Substitutions in a minibinder against an HU family DNA-binding protein

The surface covered by the binder ran from the target's N-terminal helix, across a second helix, to a group of strands and the C-terminal tail. It was largely hydrophobic, with charged residues along its edges. The target was an HU family DNA-binding protein from a Myxococcales bacterium, and the binder was a helical protein of 69 residues.

Target sequence: MTRKELVTALRDRIAEGEFGPELALLRRSDIAALLDLTFETIGEAIAADGRFSLPGFGTFTAKTIPARPGRNPRTGEAIMIGEQRSIAFKPSDRLKGL

Starting binder sequence: SNFEKALEKFSAKAFMEAFKQMGEESIEIIEKAAKDGKISPEKAKKRIELVTIFAAAGMEFFAEQEKKQ

Predicted structure:
């Protein structure tokens, strides 16, 4: 599924749902903006707070990997691999069936 | 902006991989729960659909941010 397909599917579900006349006026561009704002806000929360949690589902957690020695894969030469920052997802106990 | 700071602190690729990992792990867990009889197959199918949509949307959003950098 692409972003364009998702936007269209959401608009169709809103049109079919019991959301009232104001939501039926949402355009594809409005829905696209809400999706962008949603993911933008999640990214900000992970960076600022170190985590973003959806209760009953899971948590995104920021991680820092220290600088370390490595090798250039093209040349085989020794290099310093700088500090790396990554994000991991941890499923909740409820998602695991507990 | 706070979002620009987030992309400076973490690459768009790191966010993309996080959403990919979330989708893959959640689907495996939901499938196992259905095989173990903890949720119905119909409920598992709906949950997998929603997780797939959420993961794909997140991955695509951050892939577009990488192109803008």
């Amino acid at each position: 599924m692409t972003r364009k397909e998702l936007v269209t599917a959401l608009r169709d579900r809103i049109a079919e749902g019991e959301f009232g006349p104001e939501l039926a006026l949402l355009r594809r561009s409005d829905i696209a903006a809400l999706l962008d704002l949603t993911f933008e806000t999640i990214g900000e929360a992970i960076a600022a707070d170190g985590r973003f949690s959806l209760p009953g589902f899971g948590t995104f957690t920021a991680k820092t990997i220290p600088a370390r020695p490595g090798r250039n894969p093209r040349t085989g030469e020794a290099i310093m691999i700088g500090e790396q920052r990554s994000i991991a997802f941890k499923p909740s106990d409820r998602l695991k069936g507990l | 902006s706070n979002f620009e700071k987030a992309l400076e602190k973490f690459s768009a690729k790191a966010f993309m991989e996080a959403f990919k990992q979330m989708g893959e792990e959640s689907i495996e867990i939901i499938e196992k729960a259905a095989k173990d009889g903890k949720i119905s197959p119909e409920k598992a199918k709906k949950r997998i659909e929603l997780v797939t949509i959420f993961a794909a949307a997140g991955m695509e959003f951050f892939a577009e941010q990488e192109k803008k950098q």

All structures, and all judgments of whether binding rose, fell or held, came from computation rather than measurement. Each mutant was made from, and compared with, the best design up to that point, called the working design. Substitutions always refer to the binder.

With F15Y/I53L, the binder was predicted to bind the target more strongly. In the binder's second helix, Y15 kept the phenylalanine's contacts with target G43, I46 and I87 and added a hydrogen bond to the G43 backbone, putting its hydroxyl to use without giving up the ring. In the third helix, L53 stayed against target L6 but met E5 in place of M1. This comparison could not divide the credit, and both substitutions entered the working design.

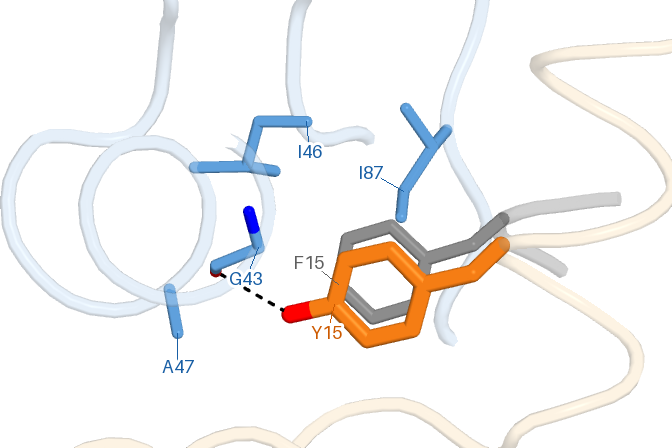
F15Y beside target G43, I46, A47 and I87, with the old side chain in gray, the new one in orange and target residues in blue. In every panel, a dashed line is a polar contact in that particular model; only those that persist from model to model count as bonds in the text.

When F10Y was made, the binder was expected to bind about equally well. This first-helix ring still lay against target A47, A62, R85 and I87, although it lost S86. The hydroxyl found no hydrogen-bonding partner and apparently added little. The substitution was not kept.

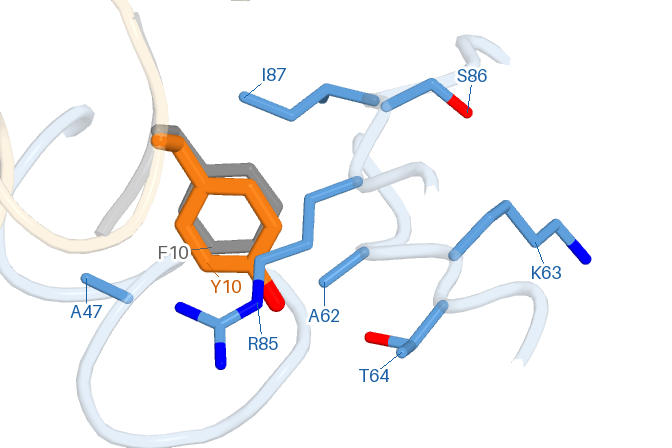
F10Y among target A47, A62, R85, S86 and I87.

Between L53I and the working design, the predicted advantage went to the working design. Restoring isoleucine moved the side chain from target E5 back to M1, while binder F19, Q21 and E25 lost their packing with target I42, F89 and P91, respectively. Because Y15 was still present, this reversal showed that leucine mattered in its own right, perhaps because branching farther from the backbone let the binder settle better.

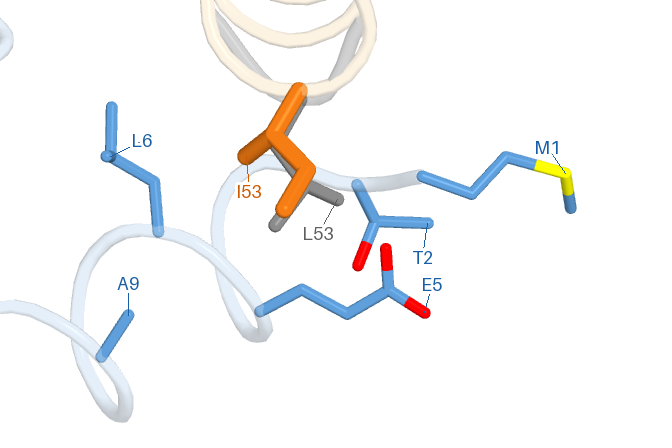
L53I near target M1, T2, E5, L6 and A9.

Carrying F3M/F10Y/E17N, the binder was computed to bind more strongly. M3, in the first helix, kept target E40 but gave up the phenylalanine's packing and backbone hydrogen bond with E44. Y10 now also reached target I46, and second-helix position 17 had no lasting target contact before or after. Elsewhere, binder A14 met target I87 and binder F62 met target G43. Since F10Y alone had been neutral, the gain probably required at least one of its companions, though the contacts did not say which. All three were carried forward.

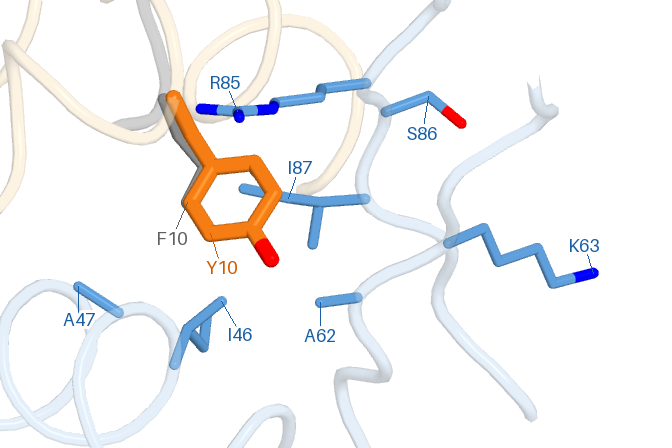
F10Y with target I46, A47, A62, R85 and I87.

Once A14H/K38F/A57W was introduced, predicted binding was much worse. H14, in the second helix, hydrogen-bonded to the backbone of target R85, while F38, in a loop, only grazed the target L98 that lysine had rested against. In the third helix, A57 had touched only target F39, whereas tryptophan also reached R3, L6, V7, A32 and L35 and hydrogen-bonded to D36. So large a ring may have crowded a site suited to alanine, but its effect was not isolated. The added contacts did not make a better design, and the set was dropped.

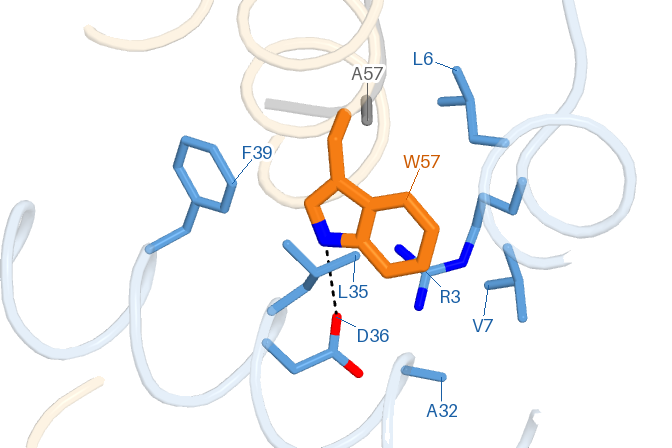
A57W among target R3, L6, V7, A32, L35, D36 and F39.

R47V against the working design was roughly a tie in predicted binding. The third-helix arginine had only brushed target L98, and valine made no persistent contact, so there was probably little to lose. Arginine stayed.

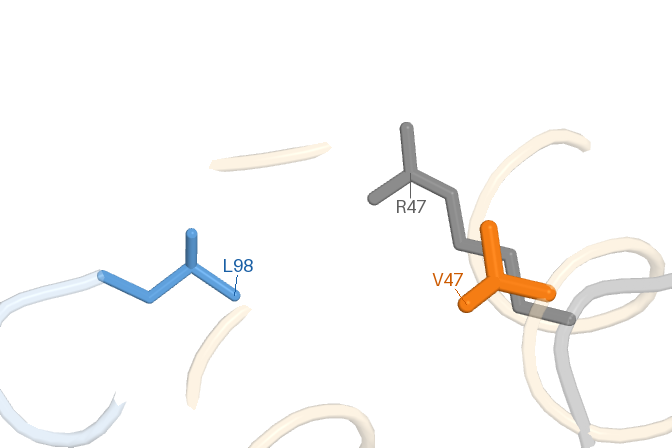
R47V and target L98.

With A14P, the binder was modelled as binding more strongly. Alanine had touched target I87, and proline lay against both I87 and R85. The first helix also changed its contacts: binder K9 lost its hydrogen bonds to target A47 and R85, while binder N2 gained hydrogen bonds to target E44 and touched A47. Proline is often tolerated near the start of a helix, and its rigid ring may have set the angle between the first two helices. P14 joined the working design.

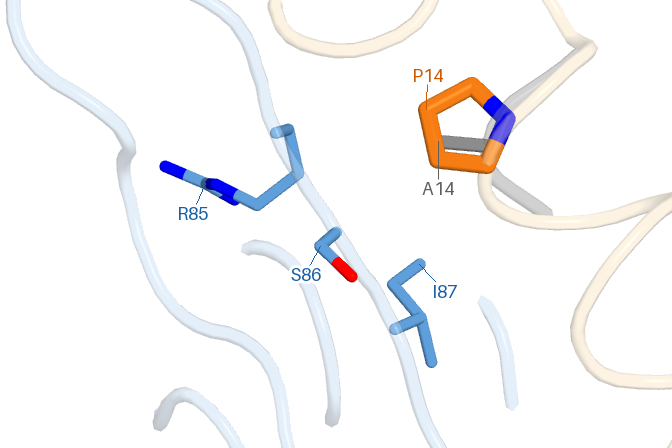
A14P beside target R85, S86 and I87.

When P14I/A18K/F62V was made, the binder was predicted to bind far more weakly, and it could no longer be placed reliably on the target. Beforehand, P14 had met target R85 and I87, second-helix A18 had sat against target F60 and I87, and third-helix F62 had covered target G43. A long, charged lysine would plausibly suit the hydrophobic site of A18 poorly, but without dependable new contacts no one substitution could be blamed. None was retained.

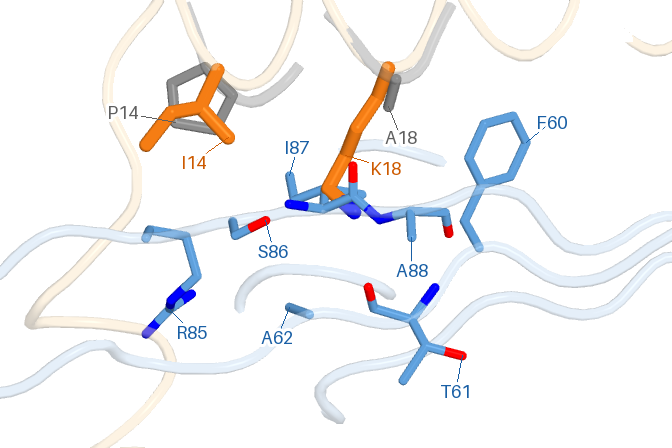
A18K and P14I, laid onto the earlier design's pose, near target F60, A62, R85 and I87.

In the comparison with F61L, the working design held a large predicted advantage. The third-helix phenylalanine had spanned target D36, F39 and E40, whereas leucine kept F39, touched R3 and lost the other two. Binder N2 also lost its backbone hydrogen bond to target E44, although binder K5 formed a salt bridge there. A broad, flat ring seemed to cover this helix face in a way that a smaller aliphatic group could not, and F61 remained.

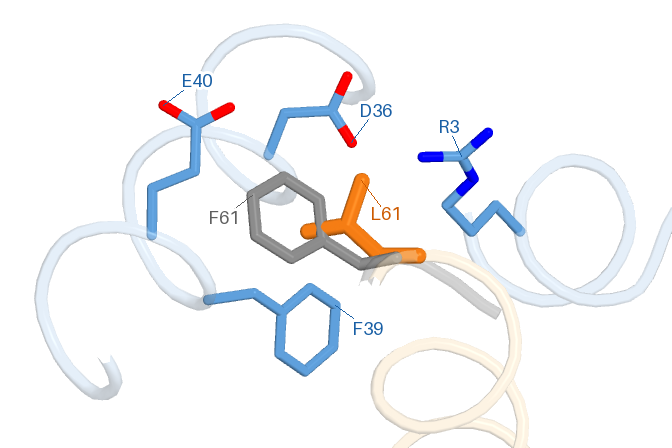
F61L with target R3, D36, F39 and E40.

Altered by A56E/E60T, the binder was expected to bind much less strongly. Both positions lay in the third helix, facing the target's N-terminus. A56 had nestled against target T2, but glutamate merely skimmed M1. T60 touched target R3 without the hydrogen bond that E60 had made to its backbone, and binder N2 lost its hydrogen bonds to target E44. A carboxylate suits the exposed backbone amides at the start of a helix, and threonine was probably too short to replace it. The pair, whose effects were not separated, was discarded.

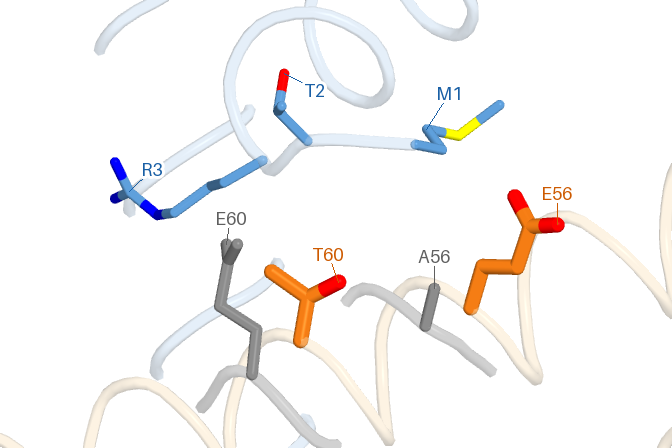
E60T and A56E beside target M1, T2 and R3.

After A6Q/F19Y/I29T, computed binding was worse. Q6, in the first helix, sat more firmly against target A47 than alanine had and hydrogen-bonded to R85. In the second helix, Y19 kept target F39 and F60 but lost I42, and T29 kept target L95 and K96 but lost P91 and L98. Making two hydrophobic contacts more polar may have outweighed the new hydrogen bond. The working design was unchanged.

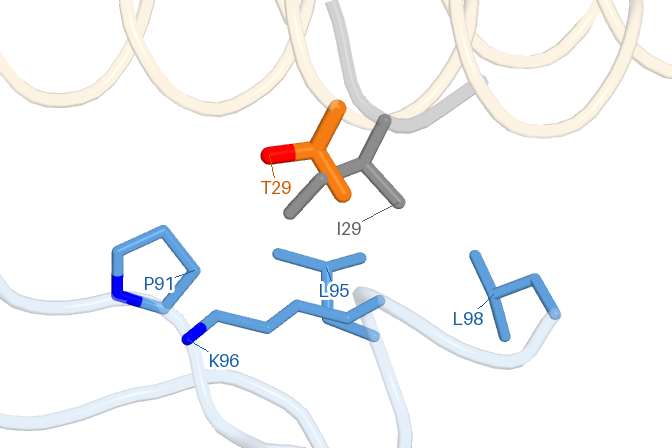
I29T near target P91, L95, K96 and L98.

Set against P14Y/F19Y, the working design had the advantage in predicted binding. Y14 touched target R85 and I87 as proline had, but binder K9 returned to target A47 and R85, and binder N2 lost its backbone hydrogen bond to target E44. Y19 again lost target I42. Either the loss of proline's rigidity or a hydroxyl in a nonpolar site could have been responsible, and neither substitution was kept.

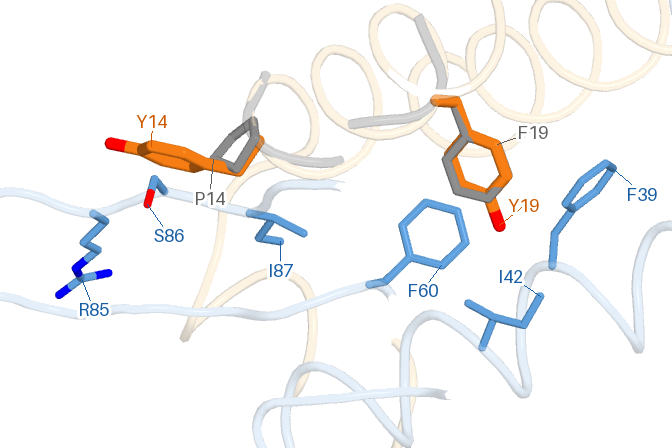
F19Y and P14Y with target F39, I42, F60, R85, S86 and I87.

With L53I, now in the design containing P14, the binder was predicted to bind less strongly. Isoleucine kept target E5 and L6 this time and added T2, so the contacts did not explain the decline. Leucine, which generally favors helices more than isoleucine does, had been preferred in both backgrounds and was retained.

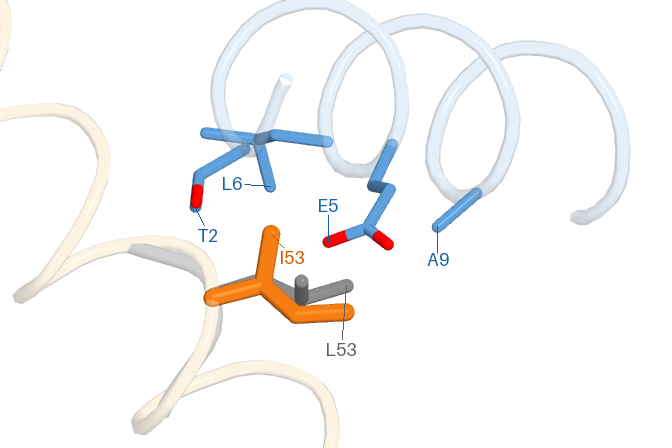
L53I beside target T2, E5, L6 and A9.

When Y10F/I29F/A57G was made, modelled binding was much worse. In the working design, Y10 had come to lie along target E83, Q84 and R85, with a hydrogen bond to E83, whereas F10 held no stable contact. F29 lost target P91 and L98, as threonine had. G57 only grazed target T2, R3 and F39, and glycine may also have loosened the helix. Binder N2 came away from target E44. Any of the three could have contributed, and all were set aside.

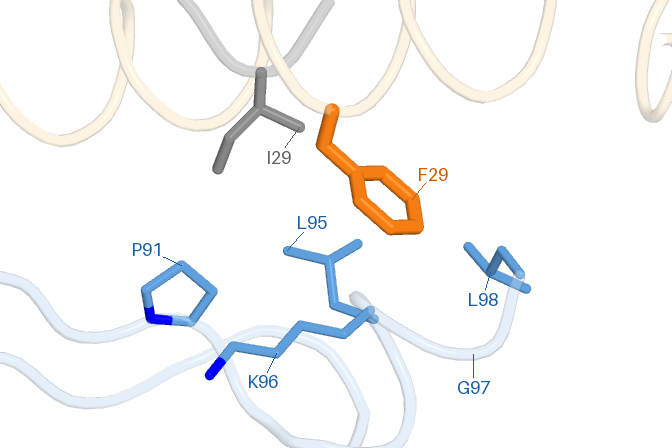
I29F near target P91, L95, K96, G97 and L98.

Between E60M and the working design, predicted binding favored the working design. Methionine lay against target T2, R3 and L6 but lacked the hydrogen bond to the R3 backbone, and a new salt bridge between binder E49 and target R13 did not make up the difference. This single substitution suggested, in agreement with the mutant containing T60, that the hydrogen bond was worth more than nonpolar packing here. E60 stayed.

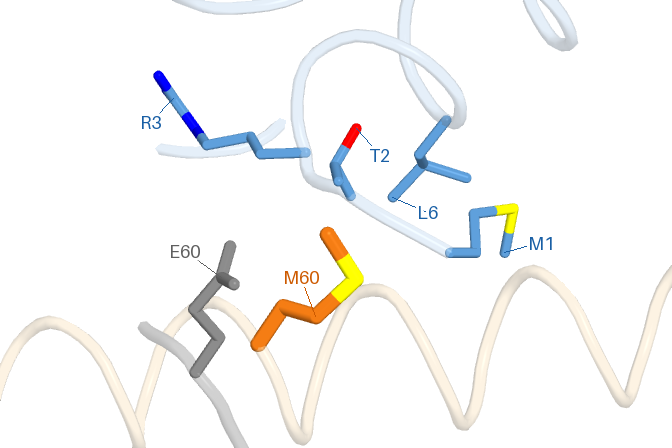
E60M with target M1, T2, R3 and L6.

Bearing F19Y/F61K, the binder was computed to bind far less strongly. Y19 retained only target F39, losing I42 and F60. K61 kept target F39 and E40 and formed a salt bridge with E40, but lost D36, and binder F62 left target G43. As with leucine, removing the ring at position 61 was probably costly, even with a complementary charge, although F19Y may have shared the blame. The pair was not adopted.

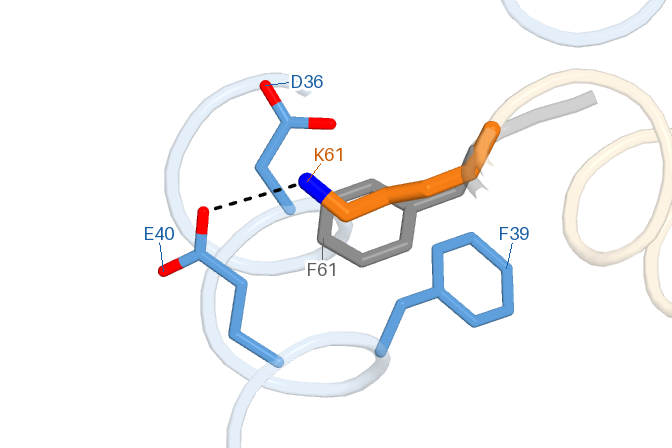
F61K beside target D36, F39 and E40.

The best design overall carried F3M/F10Y/A14P/F15Y/E17N/I53L. It was predicted to bind far better than the starting design, and its interface was modelled with confidence.

Final binder sequence: SNMEKALEKYSAKPYMNAFKQMGEESIEIIEKAAKDGKISPEKAKKRIELVTLFAAAGMEFFAEQEKKQ

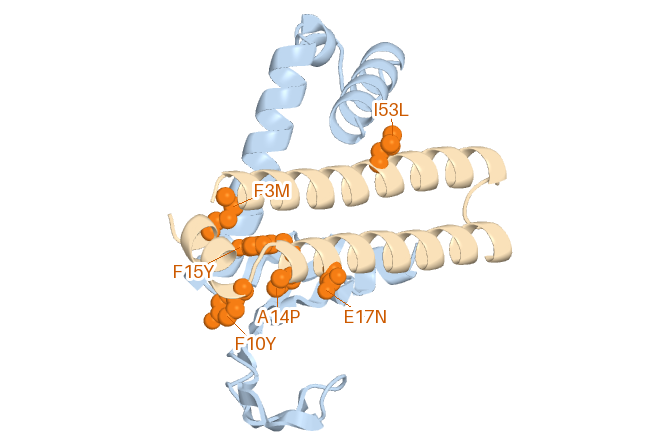
The whole final complex, with the target in pale blue, the binder in pale orange and side chains that differ from the start as orange spheres.

Taken together, the predictions favored a binder that covered the hydrophobic surface around target F39, I42, F60 and I87 with closely fitting side chains. Single substitutions gave the clearest evidence: an aromatic ring at binder position 61 across target D36, F39 and E40, leucine at 53 against target L6, proline at 14 beside target R85 and I87, and glutamate at 60 for the backbone of target R3. Combined substitutions pointed, less certainly, to phenylalanine at binder position 19, isoleucine at 29 against the target's tail, and alanine at 18, 56 and 57. Tyrosine suited binder positions 15 and 10, where its hydroxyl could reach target G43 and E83, respectively, while position 47 appeared to matter little. The predictions argued against isoleucine at 53, giving up the ring at 61 or the hydrogen bond at 60, and, more tentatively, putting bulk or charge in the alanine sites or polar groups at 19 and 29.